Researcher: The target is bacterial phosphoribosyl-AMP cyclohydrolase.

Target sequence: MKNEKSGQPANWTTEEQPTPKFDANGLIPAIVQDAVTQDVLTLAYMNAESLAKTLASGETWFFSRSRQELWHKGATSGNTQKVVEIRCDCDADALLVLVQPNGPACHTGAQTCFYRTLDNRPTGKPSNWKTVRLENRPTGKPNN

Starting minibinder sequence: QSISEKESKEMIKEVKRELEQTESENLKRAYKFLIILLKNQDLNLKEYKRFRKILEEYKEKQQ

Folding the sequences together gives this model.
Amino acid sequence: MKNEKSGQPANWTTEEQPTPKFDANGLIPAIVQDAVTQDVLTLAYMNAESLAKTLASGETWFFSRSRQELWHKGATSGNTQKVVEIRCDCDADALLVLVQPNGPACHTGAQTCFYRTLDNRPTGKPSNWKTVRLENRPTGKPNN
Amino acid sequence: QSISEKESKEMIKEVKRELEQTESENLKRAYKFLIILLKNQDLNLKEYKRFRKILEEYKEKQQ
């Protein structure tokens, strides 16, 4: 009802950037995703300064919680991440950063940092955890 | 050192003038982000000055 009277644009309009909400420590989590493969590459944190550098440079900059300093991803290794798009989640308290990586995203040399399963099973194989399959549900059941 | 609402409005006017003169799409995004932070009063003066320094650094790199 109140939105009916204002000419105020919704926060999803293409003419206005959403307002990122930083937490009590001045940080916002950033999910980094490969813009082509759609792989989730890393989870890192940004403060306002690292986000400003990310926007101005077109390459990802983070804030290291452990070192308490700005961090240019790939500055030494050359494994930089060219920003394609940055999205906020619905509450604007997290970022999705779509990138074209220039090399492996993980310091271990892996393409992503998310390659170890919590139960030590190979990726892509279901555990006994319950899963829901919609629309394309096979008649078979998950492997045990 | 907090920024008053009046000071913030003056800073927004200045940043908007620079945004209008900017050709780089990356810098435009950074200027727009600064305007959002100023409108929301999310910056103290030291943070504003650091942000301005970042913009100036990359403005020089863009020619």

Modeller: Every structure and binding outcome discussed here is a computational prediction rather than a measurement.

Researcher: The first trial is R29→M + K32→E + R50→A + F51→W. What do the original binder residues touch?

Modeller: R29 rests on target L55, R50 forms a salt bridge with target E49, F51 contacts target A52, and K32 has no regular partner. Predicted affinity falls sharply, and the binder cannot be placed reliably. Losing the charge pair or crowding in a tryptophan could each contribute.

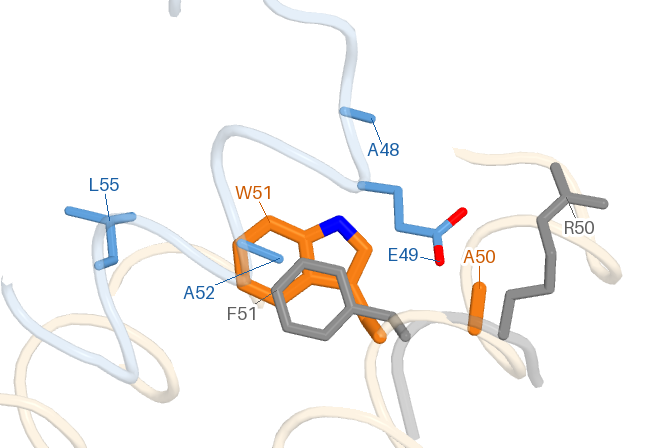
F51→W and R50→A near target A48, E49 and A52, with old side chains gray, new ones orange and target residues blue. Throughout, dashed lines are the polar contacts of just the one model drawn; the description keeps to bonds found in a majority of the models.

Researcher: What about R29→E + A30→G + F33→V + Y58→F?

Modeller: Binder R29, A30 and F33, on helix 2, all meet target L55. A30 and Y58 touch target A56, and F33 also reaches target P20, F22, L51 and A52. The modelled interface deteriorates badly. The binder shifts, E29 and G30 only graze the target, and V33 keeps just target L55. Smaller side chains probably leave this hydrophobic patch underfilled.

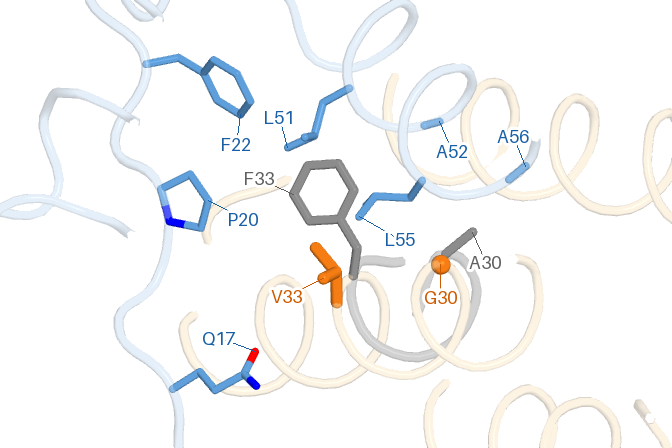
F33→V and A30→G near target F22, L51, L55 and A56.

Researcher: How does R29→V + F33→Y + N40→L + F51→Y fare?

Modeller: Besides the contacts described for R29, F33 and F51, this involves binder N40, which hydrogen-bonds to target T19. The set is computed to be highly unfavorable, with no dependable binding arrangement. Leucine cannot make that bond, and the tyrosines may bury polar hydroxyls, but these effects cannot be separated.

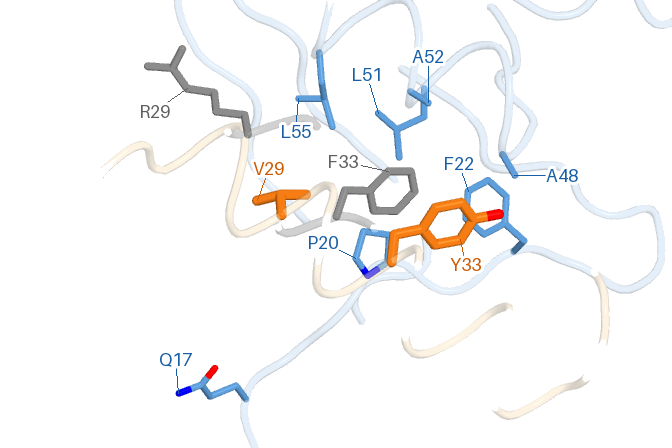
F33→Y and R29→V near target P20, F22 and L55.

Researcher: And N26→T alone?

Modeller: Binder N26, early in helix 2, lies against target A56. The variant is expected to be a much weaker binder, and its position becomes uncertain. Threonine branches close to the backbone and may fit poorly here, though so modest a contact hardly explains so large a loss.

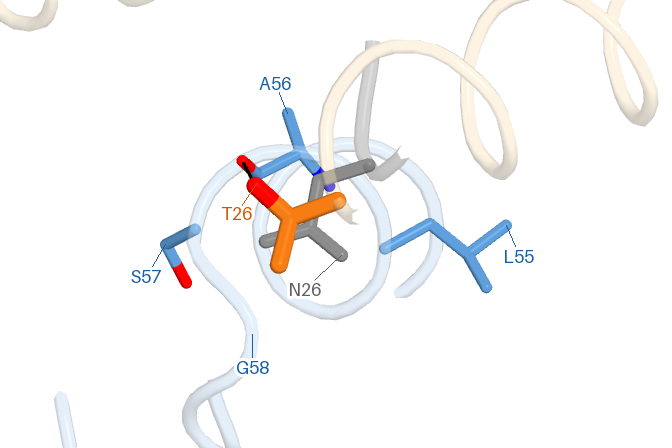
N26→T beside target L55, A56 and S57.

Researcher: What happens with N26→F + L37→Y?

Modeller: Binder N26 touches target A56, while L37 has no consistent target contact. The pair is predicted to destabilize the complex severely, leaving no trustworthy placement. Position 26 may have little room for a ring, or Y37 may disturb the binder's own packing.

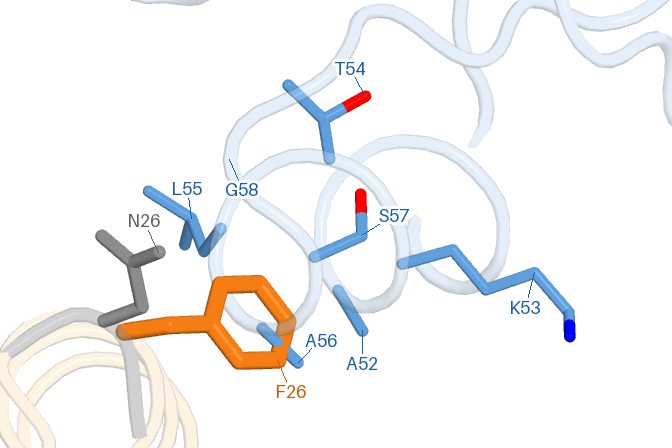
N26→F laid onto the earlier design's pose, near target L55, A56 and S57.

Researcher: What does F33→D do?

Modeller: The ring of binder F33 spans target P20 and F22 in a loop and L51, A52 and L55 in a helix. Predicted affinity falls steeply, and no clear complex emerges. A short, charged aspartate probably can neither cover that nonpolar surface nor tolerate burial against it.

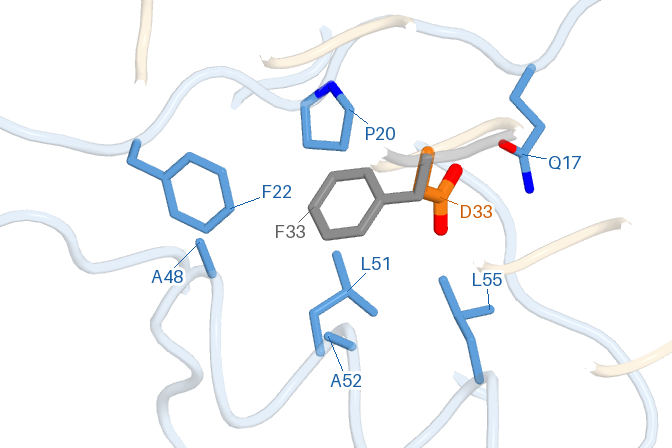
F33→D laid onto the earlier design's pose, near target F22, L51 and L55.

Researcher: How about E20→D?

Modeller: Binder E20 sits in helix 1 without a lasting target contact. Predicted affinity is essentially unchanged. D20 keeps the charge and also stays clear of the target, so the starting sequence remains the best design so far.

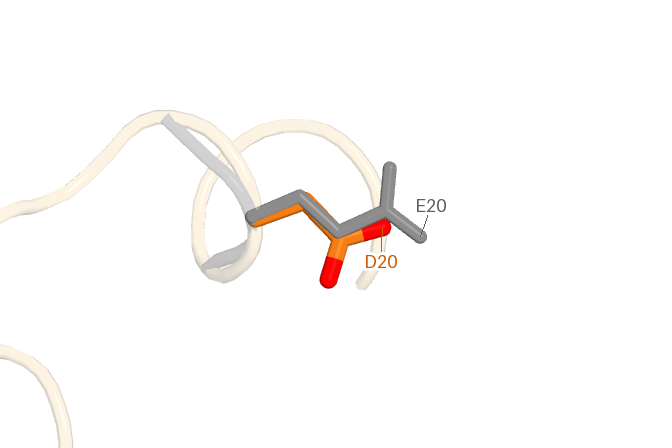
E20→D, with no target residue near enough to draw.

Researcher: What comes of F51→L?

Modeller: Binder F51, in helix 3, leans on target A52. The modelled interface improves greatly, making this the best design so far. L51 contacts target A48 and E49 instead. Binder R50 now packs against target E49 as well as pairing with its charge, while binder I54 leaves target A52. The smaller side chain probably lets the helices settle together more comfortably.

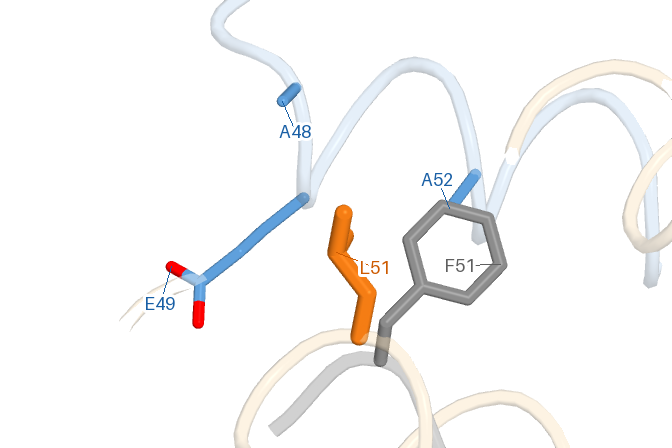
F51→L beside target A48, E49 and A52.

Researcher: Building on that, what about K16→R + D42→M + N44→D + L45→Q?

Modeller: Binder D42, in the loop after helix 2, just brushes target T19, and the others have no regular target partners. Predicted affinity rises, and all four are carried forward. M42 lies against target T19 and F22, while the rest stay out of contact. Methionine's flexible, nonpolar chain plausibly suits the aromatic F22 better than a carboxylate does, although no variant isolates it.

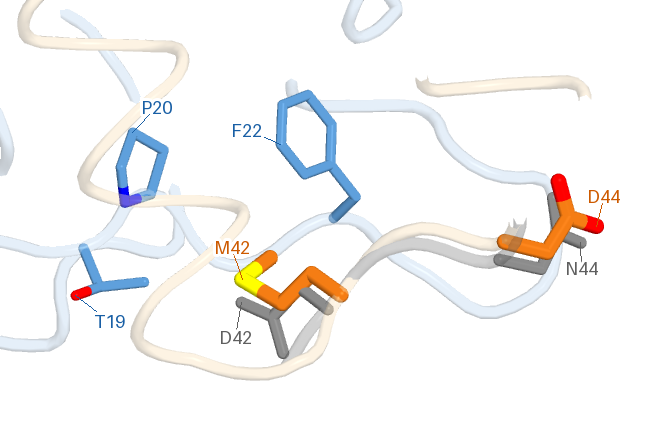
D42→M and N44→D near target T19, P20 and F22.

Researcher: And E14→K + K39→E?

Modeller: Neither binder residue, in helices 1 and 2 respectively, touches the target consistently. The variant is expected to bind about as well as the best design so far, and is not kept. The new side chains find no partners either, which probably explains why reversing their charges matters little.

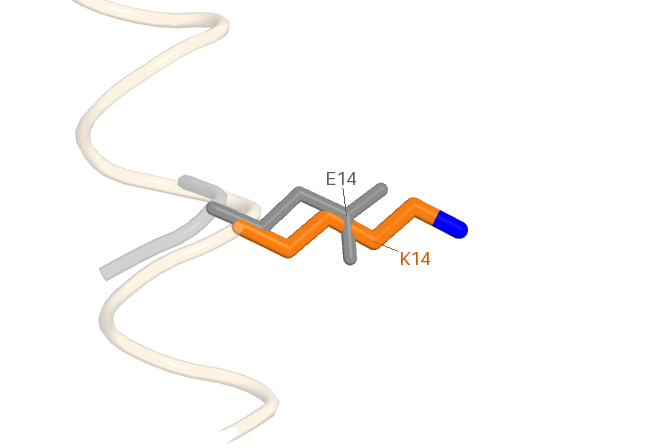
E14→K, with no target residue within drawing range.

Researcher: What is the effect of R50→Y?

Modeller: Binder R50 both packs against target E49 and forms a salt bridge with it. The substitution is computed to be strongly unfavorable. Y50 still contacts that glutamate and hydrogen-bonds to it, but is neutral, suggesting that the positive charge is what matters.

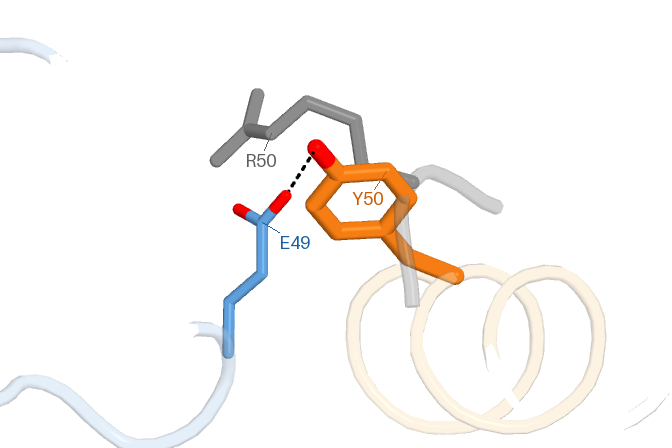
R50→Y beside target E49.

Researcher: How does N26→V + A30→I + F33→Y + Q62→E turn out?

Modeller: Binder N26 and A30 touch target A56, which Q62 only skims. A30 also meets target L55, and F33 covers the hydrophobic patch. Predicted affinity falls a long way. Y33 hydrogen-bonds to the backbone of target A48 but gives up target P20 and F22. Binder I30 and R29 lose target L55, and binder Y58 loses target K53 and S57. The extra bulk may wedge the surfaces apart, outweighing the new bond.

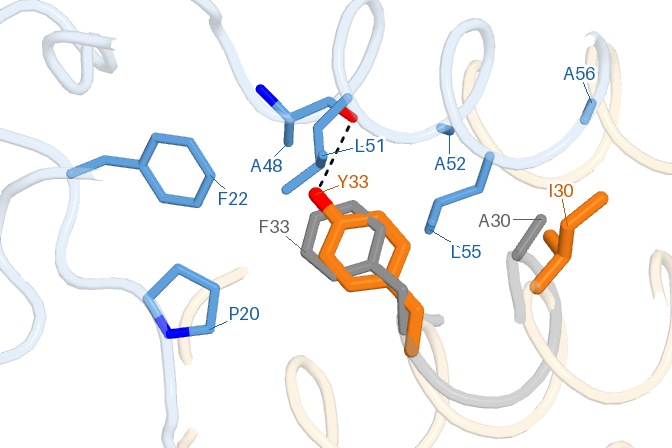
F33→Y and A30→I near target A48, L55 and A56.

Researcher: What about A30→D + Y58→R?

Modeller: Binder A30 fits against target L55 and A56, and binder Y58 covers target K53, A56 and S57. The modelled interface deteriorates drastically, with no reliable docking. Aspartate would bring charge into a close nonpolar contact, and arginine could repel target K53. Either might be responsible.

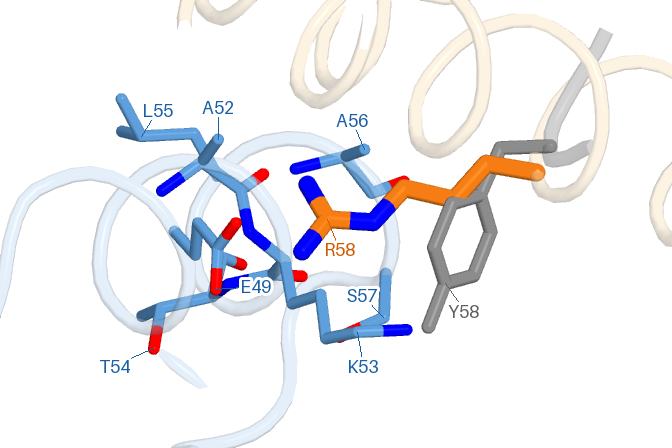
Y58→R laid onto the earlier design's pose, near target K53, A56 and S57.

Researcher: And K32→L + K39→E?

Modeller: On helix 2, binder K32 makes only glancing contact with target Q17, and K39 has no steady partner. The pair is predicted to stabilize the complex and joins the best design so far. L32 nestles against target W12, T13, T14 and Q17, and E39 hydrogen-bonds to target T14. Binder L19 and E25 now contact target W12, and binder R16 hydrogen-bonds to its backbone. K39→E changed little when paired with E14→K, so leucine may be what draws in this target loop, but it is never tried alone.

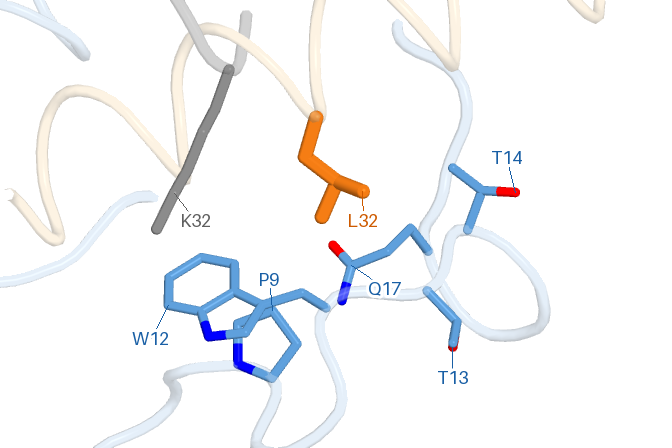
K32→L near target W12, T13, T14 and Q17.

Researcher: What follows from L32→F + F33→W + R50→L + Y58→R?

Modeller: Binder L32 contacts the target's W12 loop, F33 the hydrophobic patch, R50 target E49, and Y58 the target helix around A56. This is expected to be a far weaker binder, and its placement is doubtful. The larger rings may not fit, and leucine removes the salt bridge, so no single cause stands out.

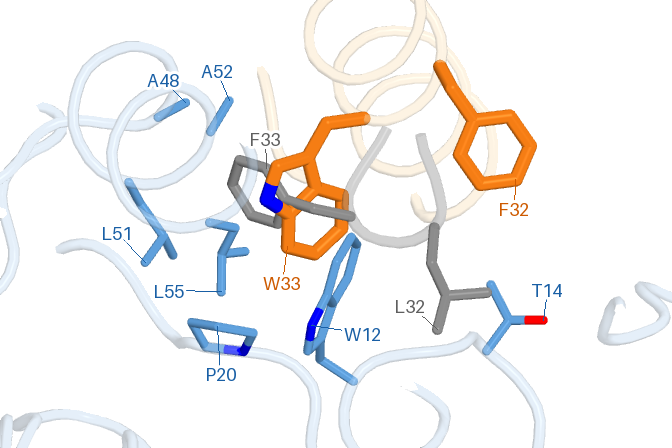
F33→W and L32→F near target W12, T14, L51 and L55.

Researcher: How about R16→A?

Modeller: Binder R16 reaches from helix 1 to hydrogen-bond with the backbone of target W12. Predicted affinity falls. A16 makes no lasting contact, and binder E25 also loses target W12. Arginine, which had no partner when introduced, now appears to help hold that loop.

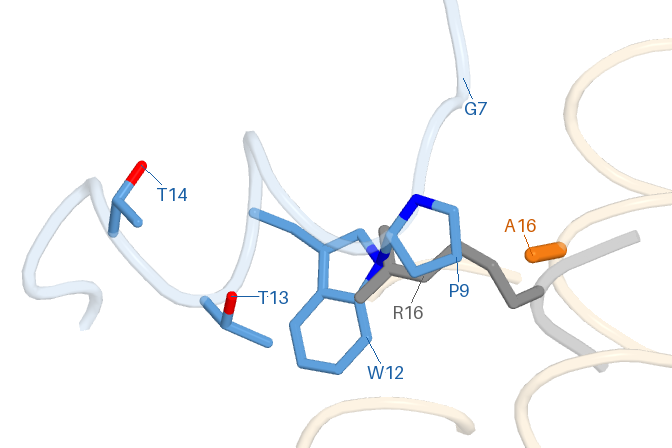
R16→A near target P9, W12 and T13.

Researcher: What does I36→Q + R50→K + L51→D + Y58→E give?

Modeller: Binder I36 lies against target T14, Q17 and T19. On helix 3, R50 pairs with target E49, L51 touches target A48 and E49, and Y58 covers target K53, A56 and S57. The set is predicted to destabilize the complex greatly, and no convincing arrangement remains. Lysine keeps the charge, but polar groups replace the other packing side chains, and D51 could repel target E49.

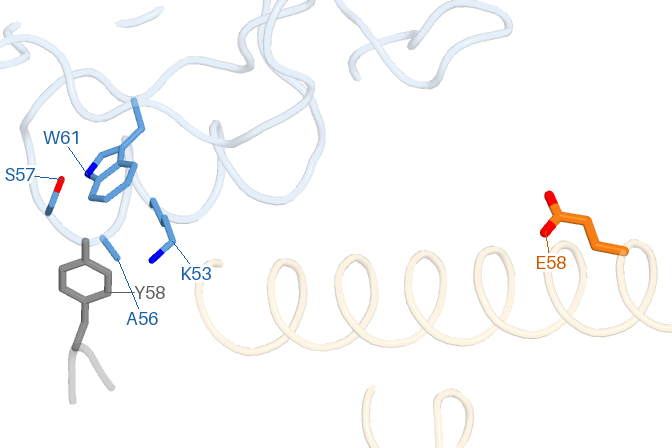
Y58→E laid onto the earlier design's pose, near target K53, A56 and S57.

Researcher: And L27→F + K28→R + I35→K + L37→A?

Modeller: Binder K28 rests on target W12 and I35 on target T14. L27 grazes target A56, and L37 grazes target F22 and A48. The combination is computed to be very unfavorable, leaving the binder's position unresolved. Lysine may disrupt the packing on target T14, while replacing the leucines could upset the binder's core.

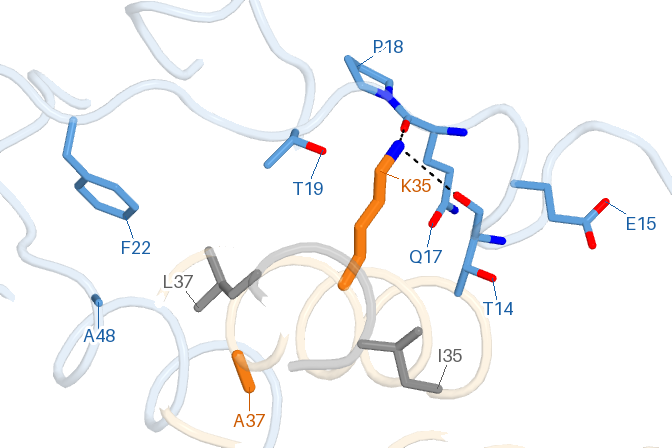
I35→K and L37→A near target T14, F22 and A48.

Researcher: Which design is best overall?

Modeller: The one carrying K16→R + K32→L + K39→E + D42→M + N44→D + L45→Q + F51→L. It is expected to be a much stronger binder than the start, and its interface is modelled with confidence.

Final sequence: QSISEKESKEMIKEVRRELEQTESENLKRAYLFLIILLENQMLDQKEYKRLRKILEEYKEKQQ

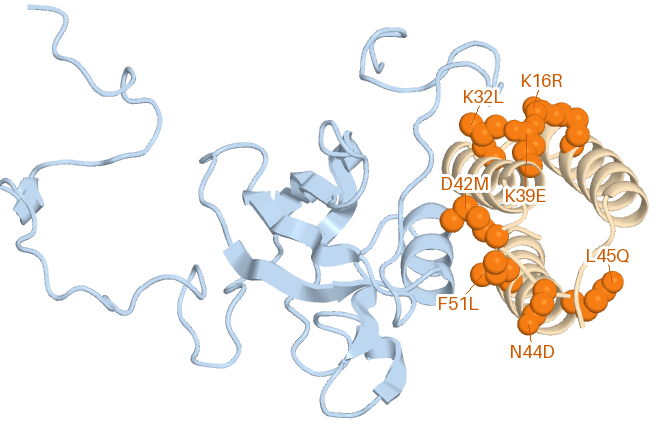
The final complex, with the target pale blue, the binder pale orange and side chains that differ from the start as orange spheres.

Researcher: What does this target want from a binder?

Modeller: The predictions favor a hydrophobic center, with binder F33 covering target P20, F22, L51, A52 and L55, and small A30 and compact N26 beside target A56. On helix 3, they favor positively charged R50 against target E49, leucine rather than phenylalanine at 51, and I54 and Y58 packed along the target helix.

They also favor engaging the target's loop from W12 to F22. Binder L32, I35, I36 and M42 supply nonpolar packing there, while binder R16, E39 and N40 hydrogen-bond to the target's W12 backbone, T14 and T19 respectively. Several of these preferences rest on grouped substitutions and are less certain.

The predictions argue against charge at binder position 33, threonine at 26, and giving up arginine at 16 or 50. More tentatively, avoid extra bulk at 26, 30, 33 and 51, and charged residues at 30, 51 and 58. Substitutions away from the target, such as E20→D, are expected to offer little.